Side-chain swaps in an antibody Fv against a bacterial plasmid stabilization protein

Target, plasmid stabilization protein: MTDYRFTSSALTELKQATLHYEEMENGLGGSFLDEVDATVARILADPNAWHPLSPRTRRCRTHRFPFGLPYQIRSTEILITAVMDLRRDPTRWKTLL

Starting antibody Fv: VH: QVQLVQSGAEVKKPGASVKVSCKASGYTFTLKDIHWVRQAPGQGLEWMGYIFPLIDLTKYNEKFRGKATMTSDTSASTAYMELSSLRSDDTAVYYCARYTYSLGYIDYWGQGTTVTVSS VL: DIVMTQSPSTLSASVGDRVTITCKASQDIDTKLAWYQQKPGKAPKLLISDATSLQSGVPSRFSGSGSGTEFTLTISSLQPDDFATYFCQQSYTLPFTFGQGTKLEIK

This is the structural model for those sequences.
Amino acid sequence: MTDYRFTSSALTELKQATLHYEEMENGLGGSFLDEVDATVARILADPNAWHPLSPRTRRCRTHRFPFGLPYQIRSTEILITAVMDLRRDPTRWKTLL
Amino acid sequence: QVQLVQSGAEVKKPGASVKVSCKASGYTFTLKDIHWVRQAPGQGLEWMGYIFPLIDLTKYNEKFRGKATMTSDTSASTAYMELSSLRSDDTAVYYCARYTYSLGYIDYWGQGTTVTVSS
Amino acid sequence: DIVMTQSPSTLSASVGDRVTITCKASQDIDTKLAWYQQKPGKAPKLLISDATSLQSGVPSRFSGSGSGTEFTLTISSLQPDDFATYFCQQSYTLPFTFGQGTKLEIK
């Protein structure tokens, strides 16, 4: 029960953020993805440890980039529902519950 | 456990092409780059380039531009490197390797694929 | 391209010896240097990352030092398993480049 996936919208956000960082600096997109991978690993190690956004959704933050990963605990997997830039309007996350 | 398993040895004639595969397991394939490194007989290691599967980005060492083509199949967690217009001096062991940007180093290597080009 | 120069190219030593291999970069690469060990017929194995960080499972007799343009790999007490070829590699900028290698042979 350590399987996980991104929703199609989360995957799109992940790709867009990765491209953005890589356009800013060669290799920065890769560094961002490594941080996302580390954040997913923290979620998988203790899925209930992180900040609740709603009864079904929690969020774990990246450490070196201003992003949050909202997720839901499903019966056979962890579902990553967004890749959120936390510098944007803080009410934006409410549409992802 | 992270593992990179490469396709078997190939013997080719000059002018042919070869496609080496590198199947990854034990991590999320799209989140890491796959690099390719060659080692000619009795020589050192030479970085050829990489593919970044998530954004379908490739970067080549200029020495190998036009010689090597790097692709991936994310549904199969497999990276490929094709060598075209083979010459005898393309004889080498070709490694795929996983790169981690937070560490800044190659942390896992495939077992290598020997490509021999002879007439 | 950043040129990585290792010395010596070949080193003969006995079990129990302290050995040092050096790697010089043609420009400042901060600490973005790795050391690899390669045995005949095998893929390279990462020993040291970021100039000094020992990889998990690597014996503590291996250590790395340096920054900027000069780096060293030290084996404090050589064991039979340590006879191999050693490569440094910079990851400061593309293209990544390796040193030409140092073959460590039994004396």

The site is mostly helical, running from Leu11 to Glu22 and from Gly29 to Asp37, with Asn26 and Gly27 in the connecting loop and Tyr4 on a strand. Antibody residues carry the prefix H: (heavy) or L: (light) and are numbered sequentially along each chain, while target residues have no prefix. All structures and binding outcomes are computational estimates, and none has been measured. Each design is compared with the working design, the best so far, initially the starting Fv.

The swap H:F52W is predicted to weaken binding greatly. H:Phe52, in CDR-H2, lies against Thr18, Gly29, Gly30 and Leu33, whereas the tryptophan design cannot be placed reliably. The glycines leave the helix backbone exposed, and a larger rigid ring may fit poorly against it.

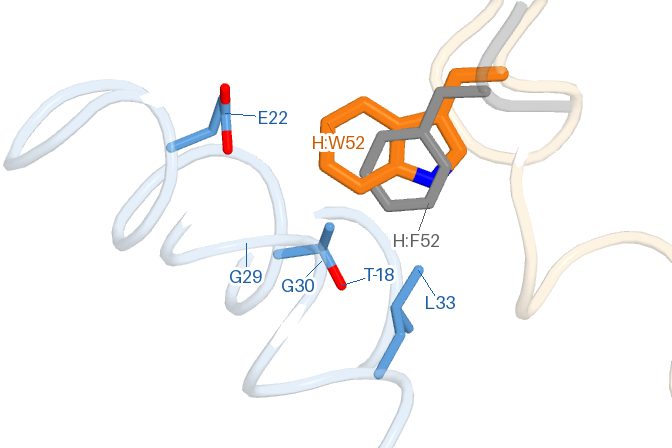
H:F52W beside Thr18, Gly29, Gly30 and Leu33, with the old side chain gray, the new one orange and target residues blue. Here and below, any dashes link polar atoms that lie close in one sampled model; the description keeps to bonds found in a majority of the models.

With H:F52Y and H:K59E together, predicted affinity falls sharply. Originally H:Phe52 rests on the helices and H:Lys59 hydrogen-bonds to Asn26, but this design yields no dependable complex. The added hydroxyl, the reversed charge or both could be responsible.

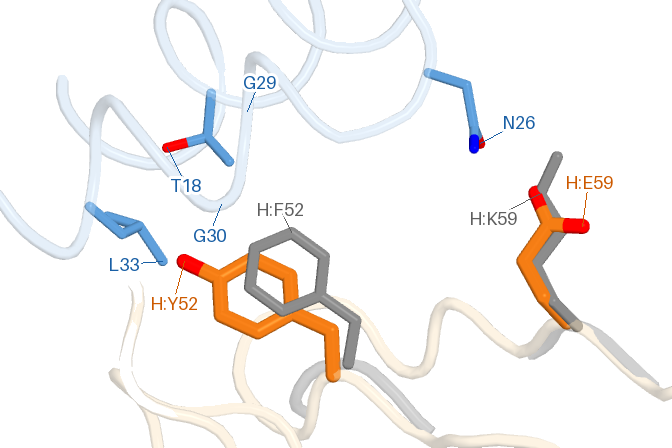
H:F52Y and H:K59E laid onto the earlier pose, near Thr18, Asn26, Gly29 and Leu33.

Pairing H:I55V with H:K59E gives a large predicted loss. H:Ile55 contacts Thr18 and Leu19, and the binding mode after the swaps is uncertain. H:Glu59, shared with the previous design, might be repelled by Glu22, but its effect cannot be separated from that of the shorter valine.

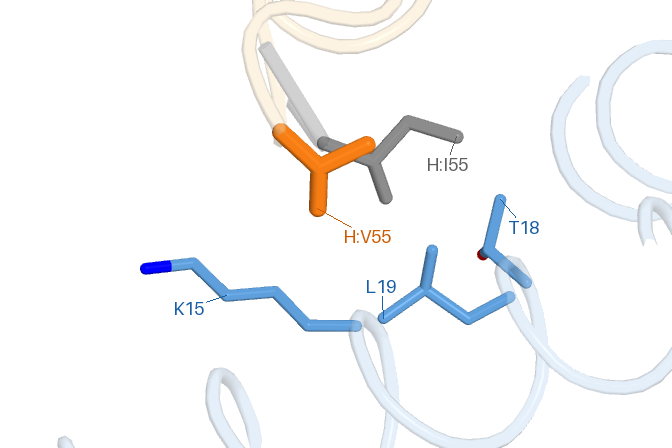
H:I55V laid onto the earlier pose, near Lys15, Thr18 and Leu19.

H:L54I leaves predicted affinity about the same. Both isomers sit against Leu14, Lys15, Thr18 and Leu33, suggesting that this largely nonpolar patch accepts either branching pattern. The working design keeps leucine.

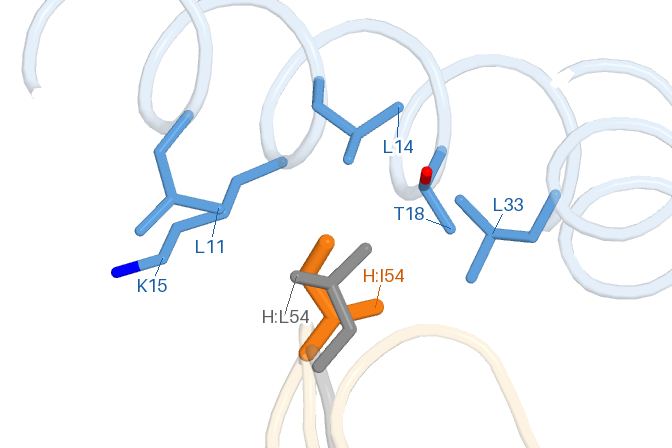
H:L54I with Leu14, Lys15, Thr18 and Leu33.

Computed binding goes down steeply with H:L54D. Leucine covers the patch between the helices, while aspartate gives no trustworthy arrangement. Burying a carboxylate beside Leu14 and Leu33 would probably strip away its water without compensation.

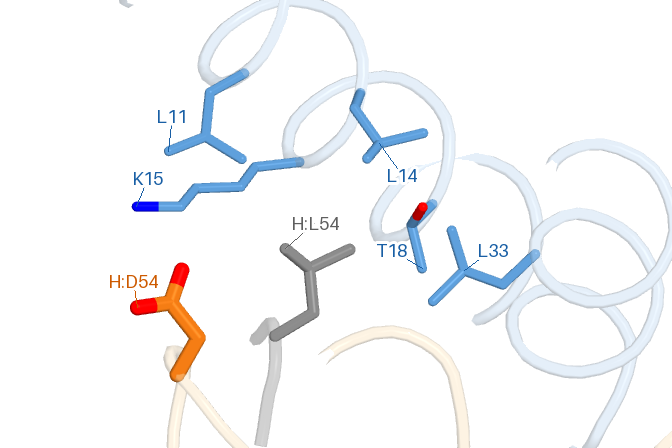
H:L54D laid onto the earlier pose, near Leu14, Lys15, Thr18 and Leu33.

In CDR-H1, H:T28M is predicted to strengthen binding. Threonine hydrogen-bonds to Tyr4, whereas methionine lies against both Tyr4 and Phe6. Contact between a flexible thioether chain and aromatic rings apparently outweighs the lost bond. This becomes the working design.

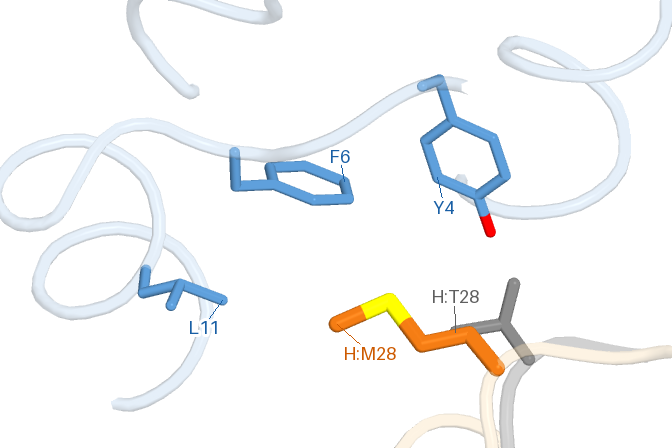
H:T28M with Tyr4, Phe6 and Leu11.

H:F52M brings a large predicted gain and is carried forward. The ring's packing against Thr18, Gly29, Gly30 and Leu33 gives way to methionine contacts with Glu22 and Gly29. H:Leu31 also loses its packing with Leu33, as does H:Ser102 with Asp34. These contacts do not explain the gain, though a flexible chain may settle against the helices more easily than a ring.

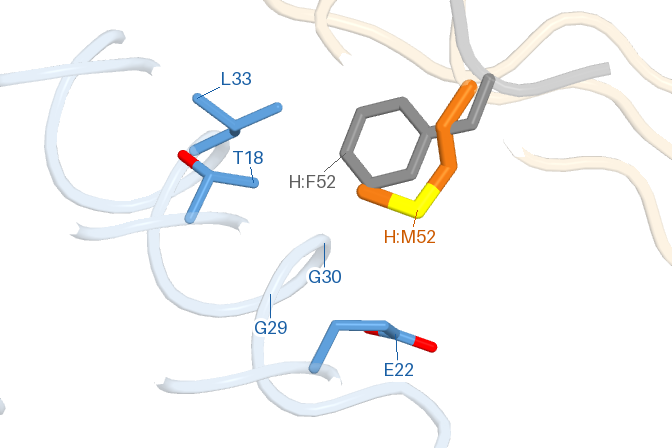
H:F52M with Thr18, Glu22, Gly29, Gly30 and Leu33.

After H:L54A, computed binding is essentially unchanged. Alanine retains Leu33 but no longer reaches Leu14, Lys15 or Thr18. H:Met52 shifts from Gly29 to Leu33, which may compensate. The swap is not kept.

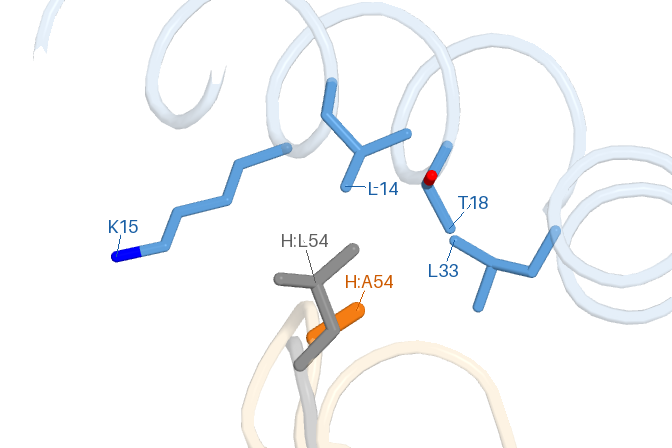
H:L54A with Leu14, Lys15, Thr18 and Leu33.

Predicted affinity rises when H:T30I and H:S102H are combined. H:Ile30, like the threonine, only grazes Leu33, and now also brushes Leu11 and Leu14. In CDR-H3, H:His102 preserves the backbone hydrogen bond to Asp34 and adds a side-chain bond to it. Either the nonpolar surface or the added bond could help, and both swaps enter the working design.

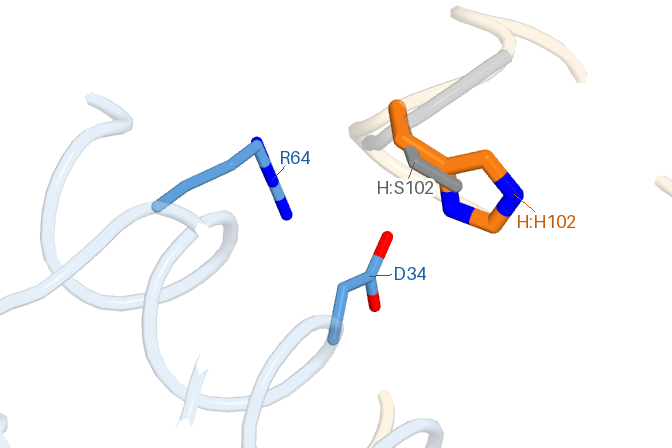
H:S102H with Asp34 and Arg64.

H:I30F makes little difference to predicted affinity. Phenylalanine replaces isoleucine's glancing contacts with closer packing against Phe6, Leu11 and Leu14. Why that brings no benefit is unclear from the contacts, and isoleucine stays.

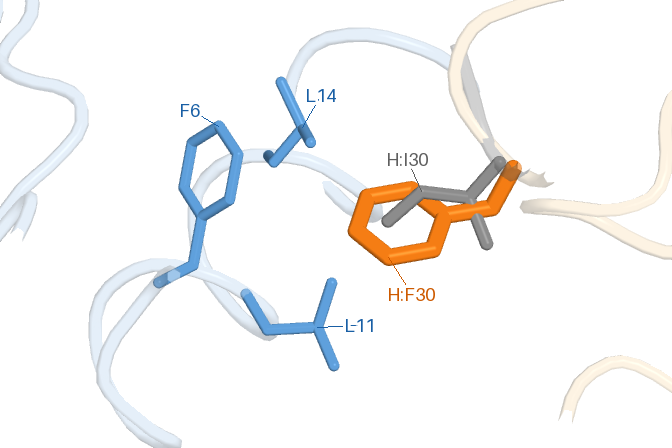
H:I30F with Phe6, Leu11 and Leu14.

Computed binding holds about level with H:Y50M. H:Tyr50 only skims Glu22 and Asn26, and methionine makes no lasting target contact. Glu22 trades contact with H:Ile55 for H:Leu57 and forms a salt bridge with H:Lys59, changes that may offset one another. The working design is unchanged.

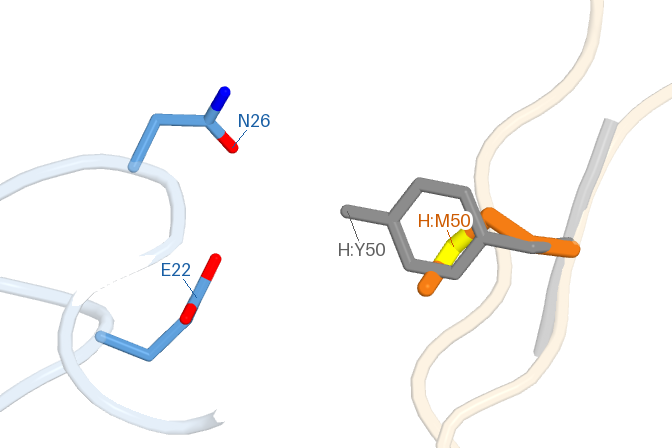
H:Y50M with Glu22 and Asn26.

H:Y50L gives no clear predicted gain or loss and is set aside. Leucine also gives up tyrosine's faint contacts, with the same rearrangement around Glu22. This position seems peripheral to the interface.

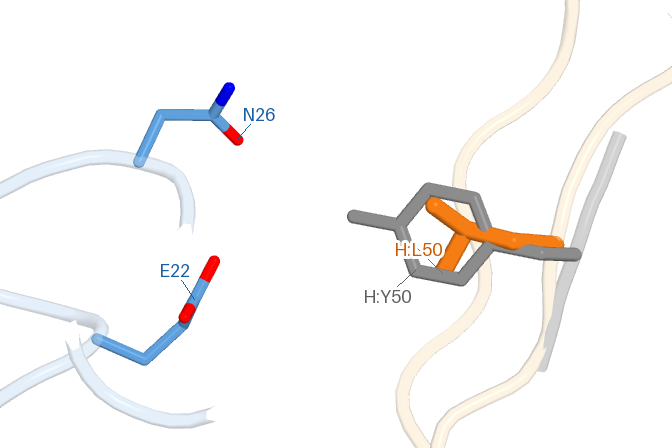
H:Y50L with Glu22 and Asn26.

The design combining H:M52R and H:K59N has roughly unchanged predicted affinity. H:Met52 touches the target only lightly in the working design, whereas arginine forms a salt bridge with Glu22 and lies against Leu33. Meanwhile H:Asn59 loses lysine's hydrogen bond to Asn26, H:Ile55 exchanges Glu22 for Lys15, and H:Leu57 meets Glu22. The new bridge may balance the lost bond, but neither swap is tested alone, and neither is kept.

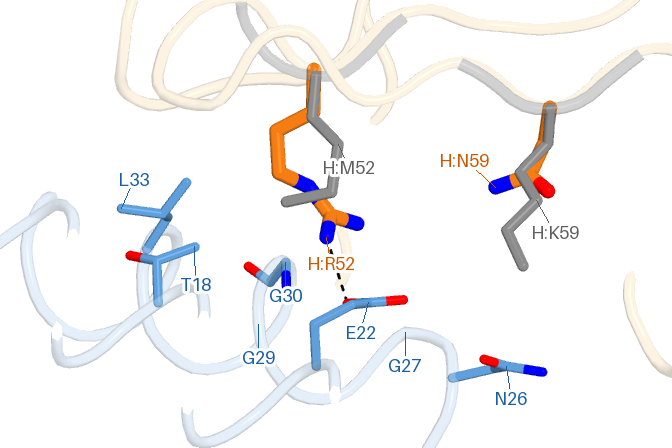
H:M52R and H:K59N with Thr18, Glu22, Asn26 and Leu33.

With H:L54Y, predicted affinity decreases. Tyrosine keeps Leu14 and Lys15 and hydrogen-bonds to the Leu11 backbone, while H:Leu57 picks up Glu22, but leucine's contacts with Thr18 and Leu33 disappear. Since alanine is tolerated without reaching Thr18, the ring's bulk or the loss of Leu33 is the likelier cause.

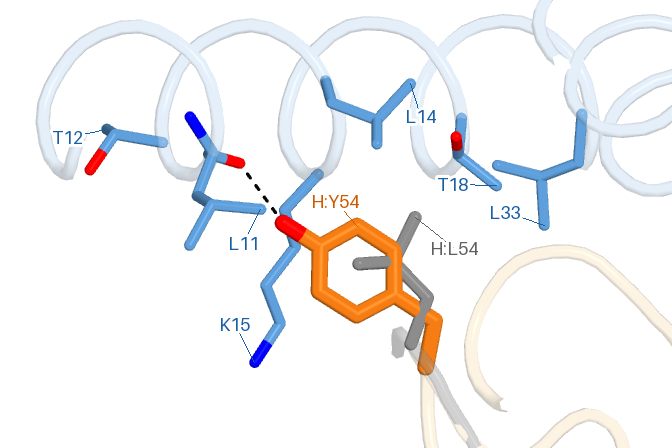
H:L54Y with Leu11, Leu14, Lys15, Thr18 and Leu33.

Together, H:L31P and H:I55L are predicted to weaken binding severely. Proline loses the contact of H:Leu31 with Asp37, while H:Leu55 retains isoleucine's partners Thr18, Leu19 and Glu22. Elsewhere, H:Phe29 meets Tyr4 and Phe6, H:Ile30 settles against Leu14, and H:Tyr101 loses its packing with Asp34. This suggests that proline reshapes CDR-H1, although a contribution from H:I55L cannot be excluded.

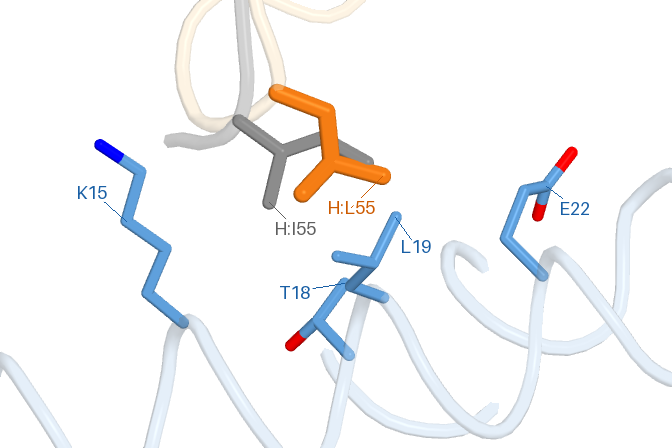
H:I55L with Lys15, Thr18, Leu19 and Glu22.

H:Y50K leaves computed binding much as it was and is not adopted. Where tyrosine brushes Glu22 and Asn26, lysine finds no stable target partner despite the nearby negative charge. H:Leu57 gains contact with Glu22, to no evident effect.

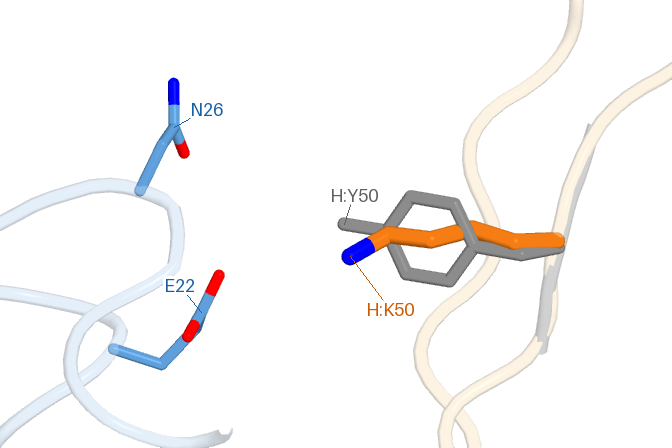
H:Y50K with Glu22 and Asn26.

The best design overall carries H:T28M, H:T30I, H:F52M and H:S102H. Its interface is modelled with confidence, and its predicted binding is far stronger than that of the starting Fv.

Final sequence: VH: QVQLVQSGAEVKKPGASVKVSCKASGYMFILKDIHWVRQAPGQGLEWMGYIMPLIDLTKYNEKFRGKATMTSDTSASTAYMELSSLRSDDTAVYYCARYTYHLGYIDYWGQGTTVTVSS VL: DIVMTQSPSTLSASVGDRVTITCKASQDIDTKLAWYQQKPGKAPKLLISDATSLQSGVPSRFSGSGSGTEFTLTISSLQPDDFATYFCQQSYTLPFTFGQGTKLEIK

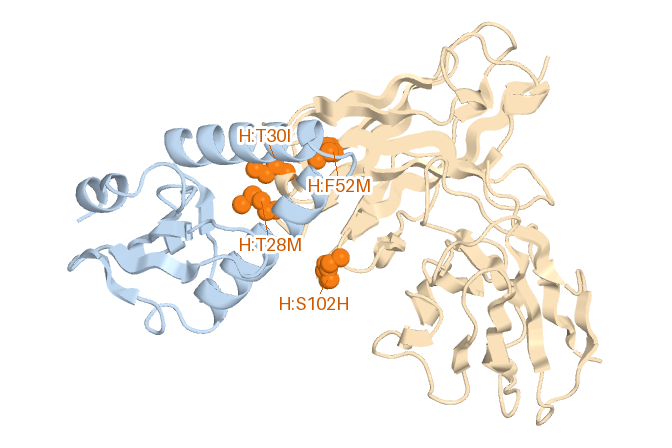
The whole final complex, with the target pale blue, the antibody pale orange and the side chains that differ from the start as orange spheres.

The predictions favor a binder whose heavy-chain loops combine nonpolar contacts with polar partners for Asp34 and Asp37. H:Lys32 forms salt bridges with both aspartates, H:Leu31 rests against Asp37, and H:Tyr101 covers Gly27, Gly30 and Ser31 while its backbone bonds to Asp34, though none of these is varied alone. Histidine at H:102, also bonded to Asp34, is favored jointly with isoleucine at H:30, where phenylalanine does as well. Methionine is preferred to threonine at H:28, beside Tyr4, and strongly preferred to phenylalanine at H:52. H:54 suits a small or medium aliphatic side chain that reaches Leu33. H:Ile55 covers Thr18, Leu19 and Glu22, H:Lys59 bonds to Asn26, and H:50 tolerates varied chemistry.

The predictions disfavor aromatic bulk at H:52 and aspartate or tyrosine at H:54. Glutamate at H:59 and proline at H:31 are also suspect, although each appears only alongside another swap.